# Side-chain swaps in a nanobody against PTRHD1

The target, putative peptidyl-tRNA hydrolase PTRHD1: MHRGVGPAFRVVRKMAASGAEPQVLVQYLVLRKDLSQAPFSWPAGALVAQACHAATAALHTHRDHPHTAAYLQELGRMRKVVLEAPDETTLKELAETLQQKNIDHMLWLEQPENIATCIALRPYPKEEVGQYLKKFRLFK

The starting binder, a 113-residue nanobody: EVQLVESGGGVVQPGGSLRLSCVASRIDYKLYNIAWYRQTPGNQRDWLATISTKLPPAYADSVKGRFTVSRDNAKNTVYLQMNSLRPEDTALYYCRDLAKDYWGQGTLVTVSS

The two are predicted to dock like this:
Amino acid sequence: MHRGVGPAFRVVRKMAASGAEPQVLVQYLVLRKDLSQAPFSWPAGALVAQACHAATAALHTHRDHPHTAAYLQELGRMRKVVLEAPDETTLKELAETLQQKNIDHMLWLEQPENIATCIALRPYPKEEVGQYLKKFRLFK
Amino acid sequence: EVQLVESGGGVVQPGGSLRLSCVASRIDYKLYNIAWYRQTPGNQRDWLATISTKLPPAYADSVKGRFTVSRDNAKNTVYLQMNSLRPEDTALYYCRDLAKDYWGQGTLVTVSS
């Protein structure tokens, strides 16, 4: 009688200590505040749609990045922070800075007008991008 | 280079109506997001109304209910219908393309008794 039972085992992955994974991943957005004000006077739903467009595009474009994959692995725990820019010029200047610093982002251009409305970064640890975003306050 | 061209200004009695038109100087330039402004001497231009392709028109409180912005896409023309005009509506009226920040030269509206 041979013991025909091969080893049945589970590879137990060692979880990294929480301090070794300081990876609170955040998707930062920067949304134009002036779109809510005269002369644009966009309703709240239109502004929300701009942020959704930019966020979705950033996630899709960078879907193979390890941070994006980790961020999307726990859908109930996704974090977003929406900051405000005062106008299109400020938003475009930020996009240029992010491009020069090789920070992955999406600048949403609303059609048919071809105006910039929102920047969304891919998911990042806060520490990696905070210096570029510190002058922007929360969208109110 | 594109300029906007307003027309339809004139002299009208209080309570009267006028319709202003806004067109582009180039026939191939589509008017998407157009705002109307007015200016009295010595003052900044005041925003009145905005029309876009996708969103409901928006109005300043001072003209809501009396002014209506509309568009005719076949003619590539934006209109400002002004009803129940008052002497305080006397001003130079401008249209502005919000995407490219193009302005017109203005059309004068005078409301006098």
């Amino acid at each position: 009688m041979h013991r025909g039972v091969g080893p049945a085992f589970r590879v137990v992955r060692k979880m990294a200590a929480s301090g070794a994974e300081p990876q609170v991943l955040v998707q930062y957005l920067v949304l134009r505040k002036d779109l809510s004000q005269a002369p644009f006077s966009w309703p709240a739903g239109a502004l929300v749609a701009q942020a959704c467009h930019a966020a979705t595009a950033a996630l899709h474009t960078h879907r193979d990045h390890p941070h994006t994959a980790a961020y999307l692995q726990e859908l109930g725990r996704m974090r977003k922070v929406v900051l405000e820019a005062p106008d299109e010029t400020t938003l475009k200047e930020l996009a240029e800075t992010l491009q020069q610093k090789n920070i992955d982002h999406m600048l949403w251009l609303e059609q048919p007008e071809n105006i910039a409305t929102c920047i969304a970064l891919r998911p990042y640890p806060k520490e990696e991008v905070g210096q570029y975003l510190k002058k922007f306050r929360l969208f109110k | 280079e594109v300029q906007l061209v307003e027309s339809g200004g004139g002299v009208v009695q209080p309570g009267g109506s006028l319709r202003l038109s806004c067109v582009a100087s180039r026939i191939d330039y589509k008017l998407y997001n157009i705002a109307w402004y007015r200016q009295t001497p010595g003052n900044q231009r005041d925003w009145l109304a905005t029309i876009s392709t996708k969103l409901p028109p928006a109005y300043a409180d001072s003209v809501k209910g009396r002014f209506t912005v509309s568009r005719d896409n076949a003619k590539n023309t934006v209109y400002l219908q002004m009803n129940s005009l008052r002497p305080e509506d006397t001003a130079l009226y401008y249209c502005r393309d919000l995407a490219k920040d193009y302005w017109g030269q203005g059309t004068l509206v005078t409301v006098s008794s």

The site centers on two stretches of the target. One is a largely nonpolar loop, Ala38 to Pro43, with helical Ala46 nearby. The other, Glu110 to Ile115, places Pro112 between acidic Glu110 and Glu113.

At the start, the binder's Tyr37 and Trp47 (framework), Thr50 and Leu55 (CDR2) and Leu98 (CDR3) meet the nonpolar loop. Its Tyr32 and Asn33 (CDR1) and Thr53 and Lys54 (CDR2) meet the acidic stretch. Swaps are always in the binder, and numbering is sequential along each chain, not by an antibody scheme. Every structure and binding verdict here comes from computation, not experiment.

## Lys54Glu and Leu98Ile

Is binding lost with Lys54Glu and Leu98Ile? No, it is predicted to be roughly preserved, and the starting design stays the best so far. Glu54 gives up lysine's salt bridge to target Glu110 and its hydrogen bond to the Gln111 backbone. Ile98 still meets target Pro39 and Phe40, and binder Thr50 gains packing on that proline, perhaps compensating.

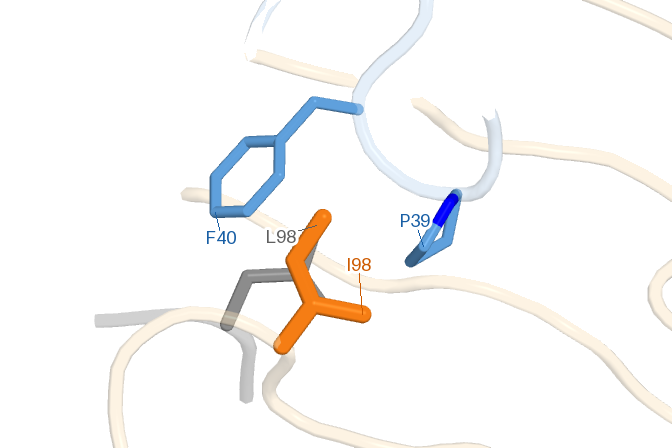
Leu98Ile beside target Pro39 and Phe40, with the old side chain gray, the new one orange and target residues blue. Throughout, dashed lines are the polar contacts of just the one model drawn; the text counts only contacts that most of the models share.

## Tyr32Arg, Ala35Thr and Leu98Ile

Are Tyr32Arg, Ala35Thr and Leu98Ile deleterious to binding? Yes, severely so in the prediction. The mutant cannot be placed reliably on the target. Losing tyrosine's packing against target Pro112 and Glu113 may matter, as may enlarging Ala35 beside target Pro39.

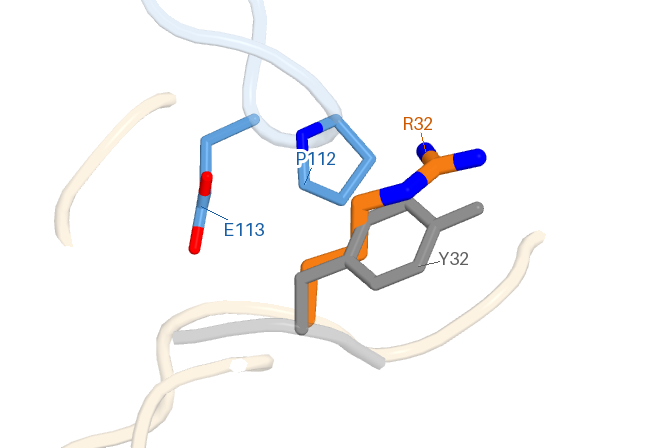
Tyr32Arg with target Pro112 and Glu113.

## Lys54His, Ala58Ser and Leu98Ile

What do Lys54His, Ala58Ser and Leu98Ile do to affinity? They lower it, as modelled. His54 only grazes the acidic stretch, losing lysine's polar bonds, while Ser58 adds little and Ile98 packs as leucine does. Glu54 loses those bonds without a net penalty, so their loss alone does not explain this result.

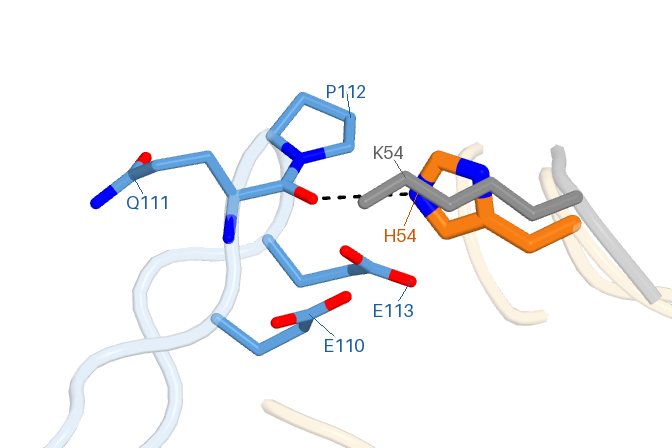
Lys54His with target Glu110 through Glu113.

## Arg96Gln and Leu98Ser

Is binding lost with Arg96Gln and Leu98Ser? Yes, predicted binding declines steeply, and no dependable complex emerges. Small, polar serine probably cannot replace leucine against target Pro39 and Phe40, though losing Arg96, which brushes that proline, may also count.

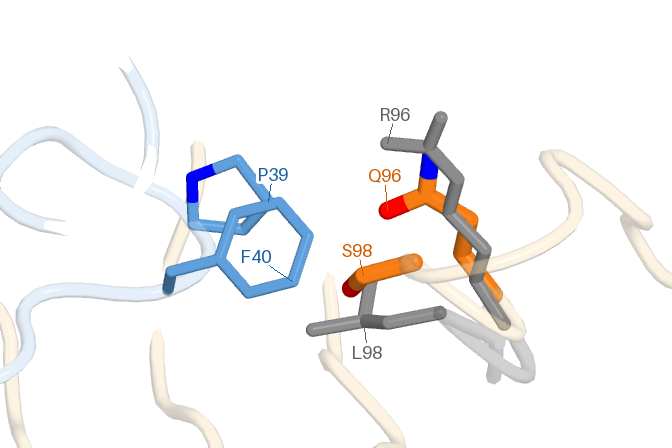
Leu98Ser and Arg96Gln with target Pro39 and Phe40.

## Ala35Gln, Thr53Phe and Leu98Ile

Are Ala35Gln, Thr53Phe and Leu98Ile deleterious? Yes, they are predicted to be highly deleterious. Larger side chains might crowd target Pro39, beside binder Ala35, or target Pro112, under binder Thr53. The mutant's placement is too uncertain to tell.

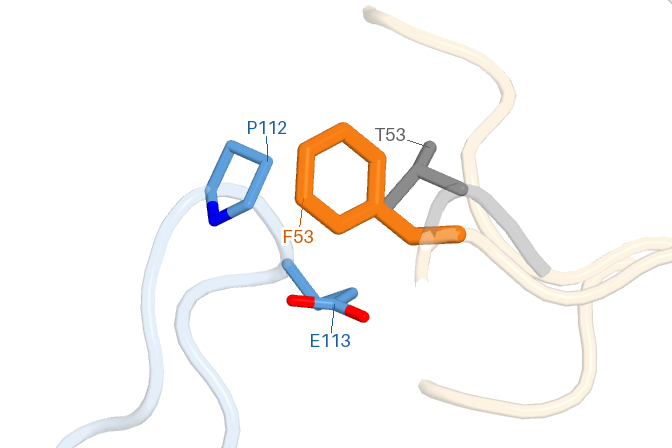
Thr53Phe with target Pro112 and Glu113.

## Tyr32Trp, Leu98Tyr and Ala99Pro

What happens to affinity with Tyr32Trp, Leu98Tyr and Ala99Pro? It is expected to fall sharply, and the new contacts are unresolved. Bulk grows at two packing positions, 32 against target Pro112 and Glu113 and 98 against target Pro39 and Phe40. Proline also restricts the CDR3 backbone, so any of the three could be responsible.

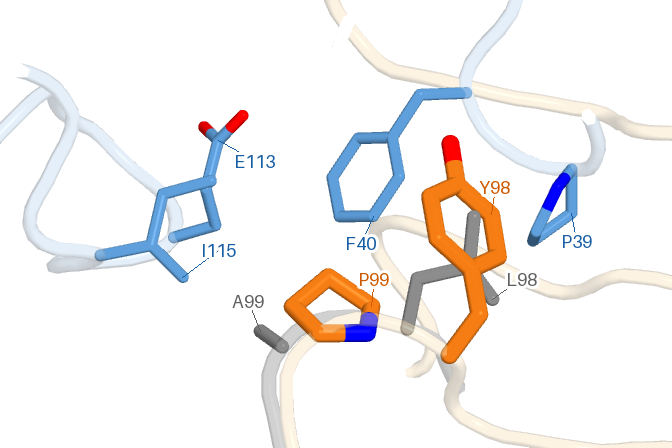
Leu98Tyr and Ala99Pro with target Pro39, Phe40, Glu113 and Ile115.

## Asn33Arg and Thr53Tyr

Is binding lost with Asn33Arg and Thr53Tyr? Yes, modelled binding declines. Arg33 replaces a hydrogen bond to target Glu113 with a salt bridge and also reaches Trp42, while Tyr53 still rests on target Pro112. These contacts look favorable and leave the decline unexplained.

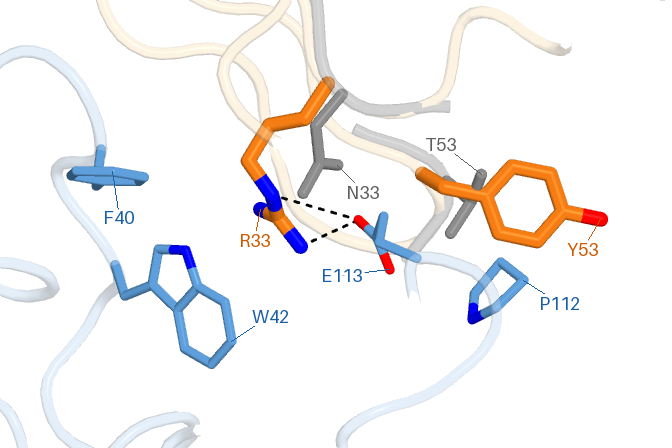
Asn33Arg and Thr53Tyr with target Phe40, Trp42, Pro112 and Glu113.

## Leu55Ile and Ala58Trp

Do Leu55Ile and Ala58Trp harm binding? Yes, the predicted harm is large, with no trustworthy bound arrangement. Isoleucine branches closer to the backbone and may fit poorly where leucine lies against target Trp42, Pro43 and Ala46. Alternatively, tryptophan may be too big beside target Ser41.

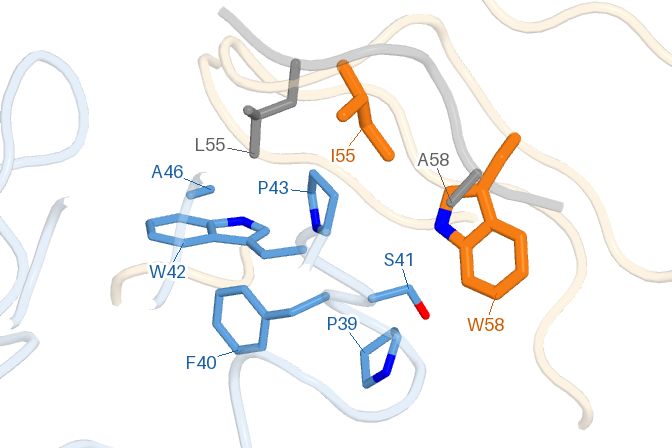
Leu55Ile and Ala58Trp with target Pro39 through Pro43 and Ala46.

## Leu55Thr and Ala99Lys

What do Leu55Thr and Ala99Lys do to affinity? They greatly lower the computed affinity. Thr55 keeps target Trp42 and Pro43 but loses Ala46. Lys99 hydrogen-bonds to the target's Glu113 backbone and touches Ile115, and binder Thr50 and Lys54 gain packing, so the contacts offer no clear cause. Threonine shares isoleucine's early branching, which may not suit position 55.

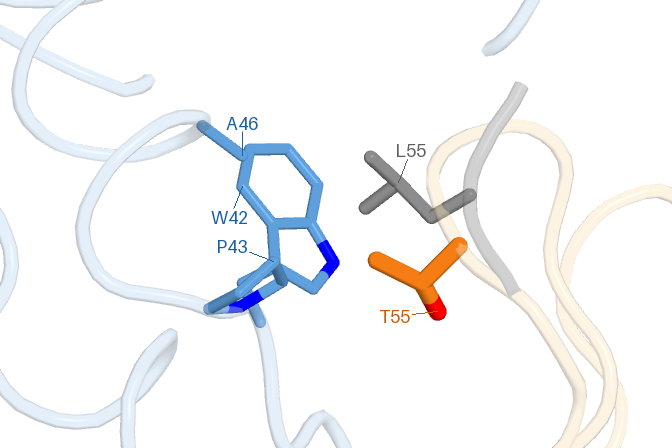
Leu55Thr with target Trp42, Pro43 and Ala46.

## Tyr32Leu, Asn33Glu and Thr53Val

Is binding lost with Tyr32Leu, Asn33Glu and Thr53Val? No, a gain is predicted, and all three carry forward in the best design so far. Leu32 retains contact with target Pro112 and Glu113, and Val53 with that proline, whose nonpolar ring plausibly suits aliphatic neighbors. Glu33 hydrogen-bonds to target Trp42 instead of Glu113, whose like charge now lies close by. No single swap can take the credit.

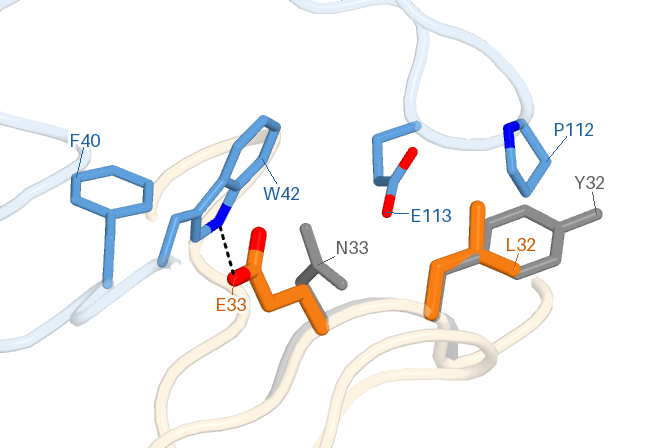
Asn33Glu and Tyr32Leu with target Phe40, Trp42, Pro112 and Glu113.

## Glu33Leu and Leu55Gly

Are Glu33Leu and Leu55Gly deleterious to this new design? No, they are predicted to be advantageous, and both join the best design so far. Leu33 forfeits the hydrogen bond but removes the like-charge pairing and nestles against target Phe40 and Glu113. Gly55 surrenders nearly all of leucine's packing, while binder Lys54 now lies against target Trp42 and Ala46. Less repulsion and more room for lysine may both help.

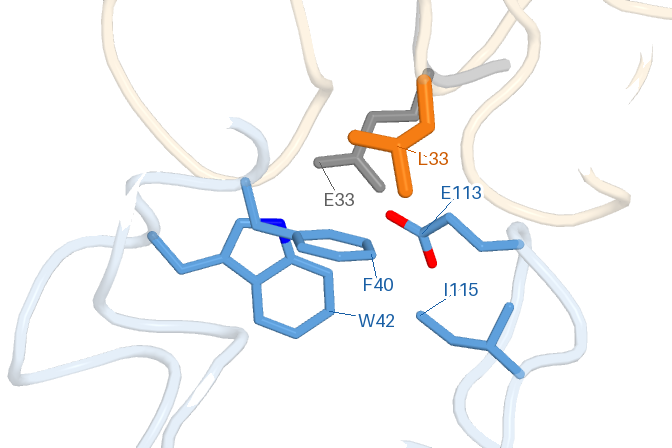
Glu33Leu with target Phe40, Trp42, Glu113 and Ile115.

## Thr50Phe and Arg96Gln

How do Thr50Phe and Arg96Gln affect affinity? They are predicted to lower it drastically, leaving no credible complex. Thr50 both packs against target Pro39 and hydrogen-bonds to its backbone, a bond phenylalanine's side chain cannot make. Arg96Gln also appears in an earlier poor mutant and remains a suspect.

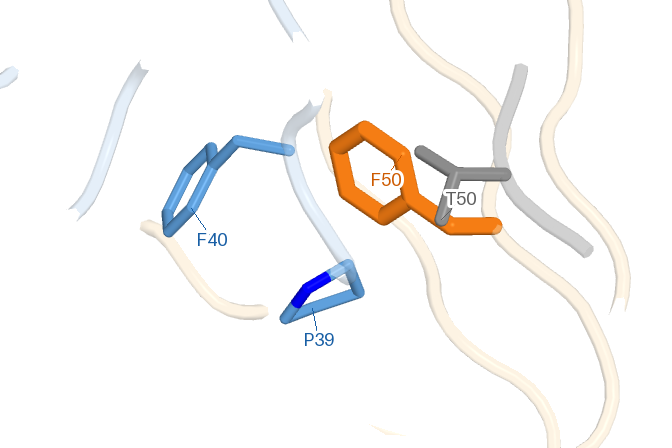
Thr50Phe with target Pro39 and Phe40.

## Leu33Val, Ser52Pro and Lys54Arg

Is binding lost with Leu33Val, Ser52Pro and Lys54Arg? Yes, computed binding drops a long way. Shorter Val33 no longer reaches target Phe40, and Pro52 makes no lasting contact. Arg54 keeps the salt bridge to target Glu110 and bonds to the Gln111 backbone, but lacks lysine's packing and its second bridge, to target Glu113. Reduced nonpolar contact is a plausible cause.

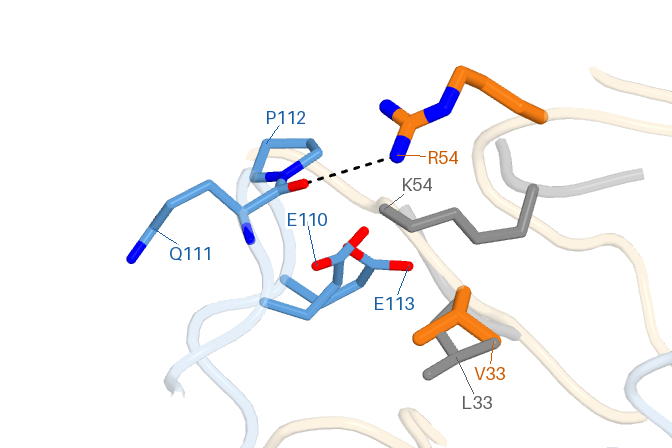
Lys54Arg and Leu33Val with target Glu110 through Glu113, the old binder overlaid on the new pose.

## Lys54Gln, Arg96Tyr and Leu98Ile

Are Lys54Gln, Arg96Tyr and Leu98Ile deleterious? Yes, strongly so in the model. Neutral Gln54 merely brushes target Pro112, losing both salt bridges and lysine's packing. Tyr96 finds no stable partner, while Ile98 keeps leucine's contacts. Lys54 may matter more now than in the starting design, where it does less.

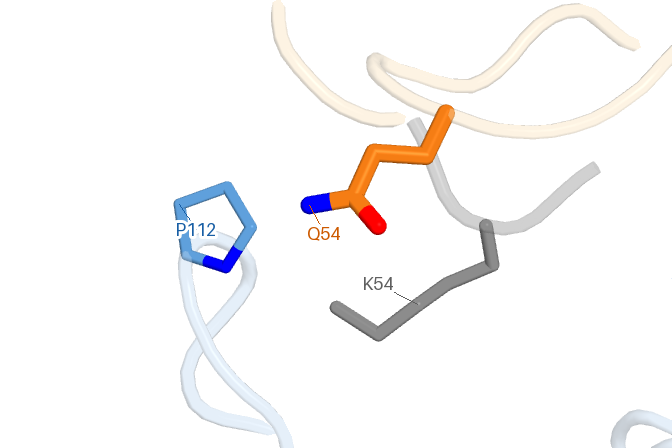
Lys54Gln with target Pro112, the old binder overlaid on the new pose.

## Ser52Pro and Gly55Ala

What do Ser52Pro and Gly55Ala do to affinity? They lower the predicted affinity. Pro52, like serine, only skims target Trp42. Ala55 gains packing on target Pro43, but binder Lys54 stops packing against target Trp42, Ala46 and Glu110. Both swaps limit backbone freedom, so either could shift the lysine.

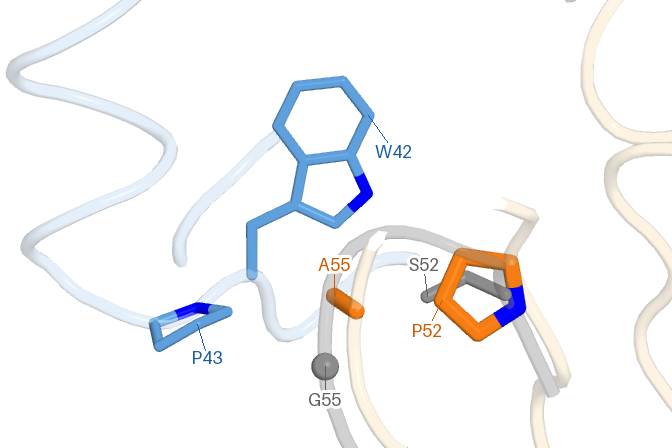
Gly55Ala and Ser52Pro with target Trp42 and Pro43.

## Leu32Ile, Leu33Val and Ser52Arg

Is binding lost with Leu32Ile, Leu33Val and Ser52Arg? Yes, a large decline is expected. Ile32 keeps leucine's partners, and Arg52 gains packing on target Trp42 and a salt bridge to Glu113. However, Val33 again misses target Phe40 and binder Lys54 loses its packing, which seems to outweigh those gains.

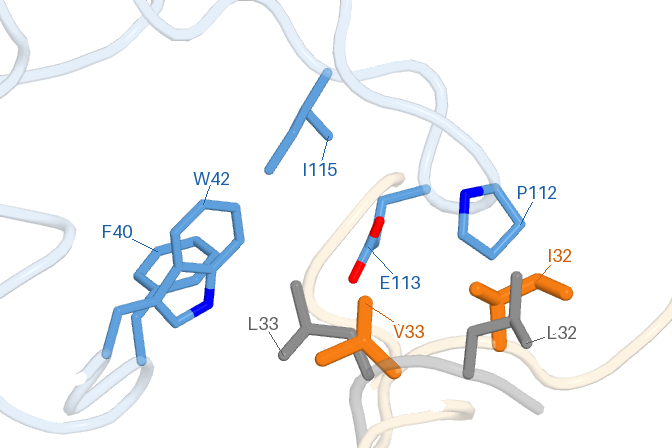
Leu33Val and Leu32Ile with target Phe40, Trp42, Pro112, Glu113 and Ile115.

## Leu33Phe and Val53Ile

Are Leu33Phe and Val53Ile deleterious? No, they are predicted to be about neutral, and neither is carried forward. Phe33 keeps leucine's contacts and adds target Trp42 and Ile115, while Ile53 touches target Glu113 as well as Pro112. Larger nonpolar groups apparently fit here without clear benefit.

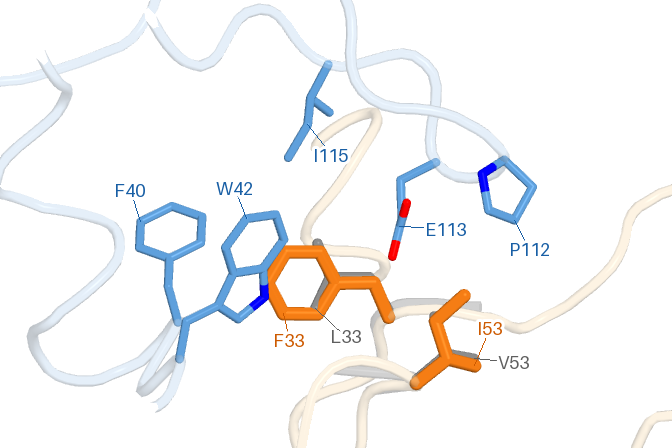
Leu33Phe and Val53Ile with target Phe40, Trp42, Pro112, Glu113 and Ile115.

## Leu32Met, Thr50Met and Ser52Ile

What happens to affinity with Leu32Met, Thr50Met and Ser52Ile? It falls heavily in the prediction, and the binder's position is uncertain. Met50 lacks threonine's hydroxyl for bonding to the target's Pro39 backbone. Ile52 might also crowd target Trp42, or Met32 fit less well on target Pro112.

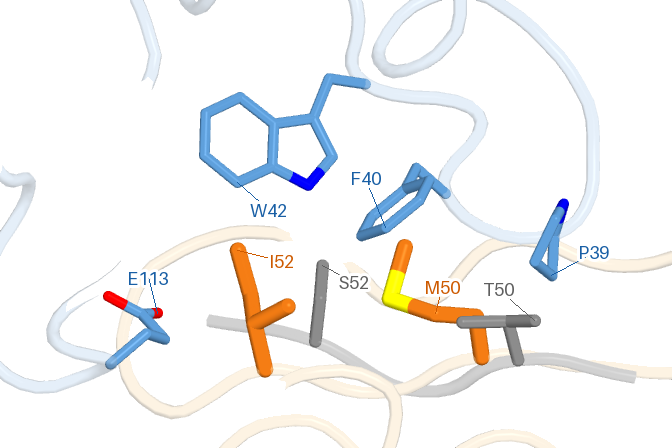
Thr50Met and Ser52Ile with target Pro39, Phe40, Trp42 and Glu113.

## What PTRHD1 wants from a binder

The best design overall carries Tyr32Leu, Asn33Leu, Thr53Val and Leu55Gly. It is predicted to bind far better than the start, with a confidently modelled interface.

Its sequence: EVQLVESGGGVVQPGGSLRLSCVASRIDYKLLLIAWYRQTPGNQRDWLATISVKGPPAYADSVKGRFTVSRDNAKNTVYLQMNSLRPEDTALYYCRDLAKDYWGQGTLVTVSS

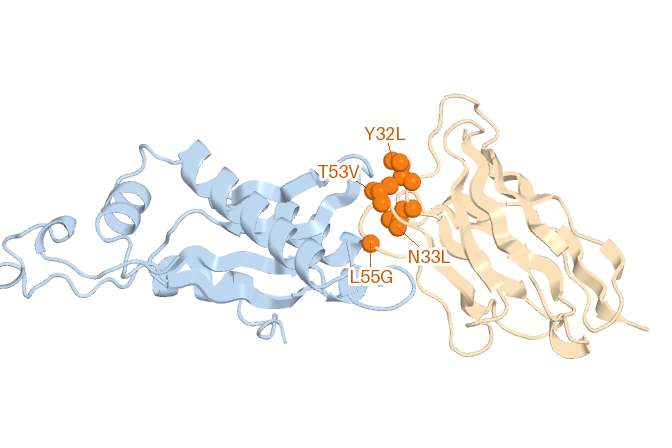
The final complex, with the target pale blue, the binder pale orange and side chains changed from the start as orange spheres.

Around target Pro39, the predictions favor keeping binder Trp47 and Leu98 for nonpolar packing, and small Thr50 for its backbone hydrogen bond. Against target Pro112, they favor aliphatic side chains at binder positions 32 and 53. Position 33 does best with a nonpolar group long enough to reach target Phe40, such as leucine or phenylalanine. They also favor binder Lys54, whose hydrocarbon stem can lie on target Trp42 and Ala46 while its charge pairs with Glu110 and Glu113. Binder Ser52 and Gly55 appear to leave it the freedom to do so.

The predictions argue against bulk at binder position 50, valine at 33, proline or large residues at 52, early branching at 55, and serine or tyrosine at 98. Since every mutant combines swaps, each of these preferences is an inference. Added contacts, even salt bridges, do not by themselves bring better predicted binding.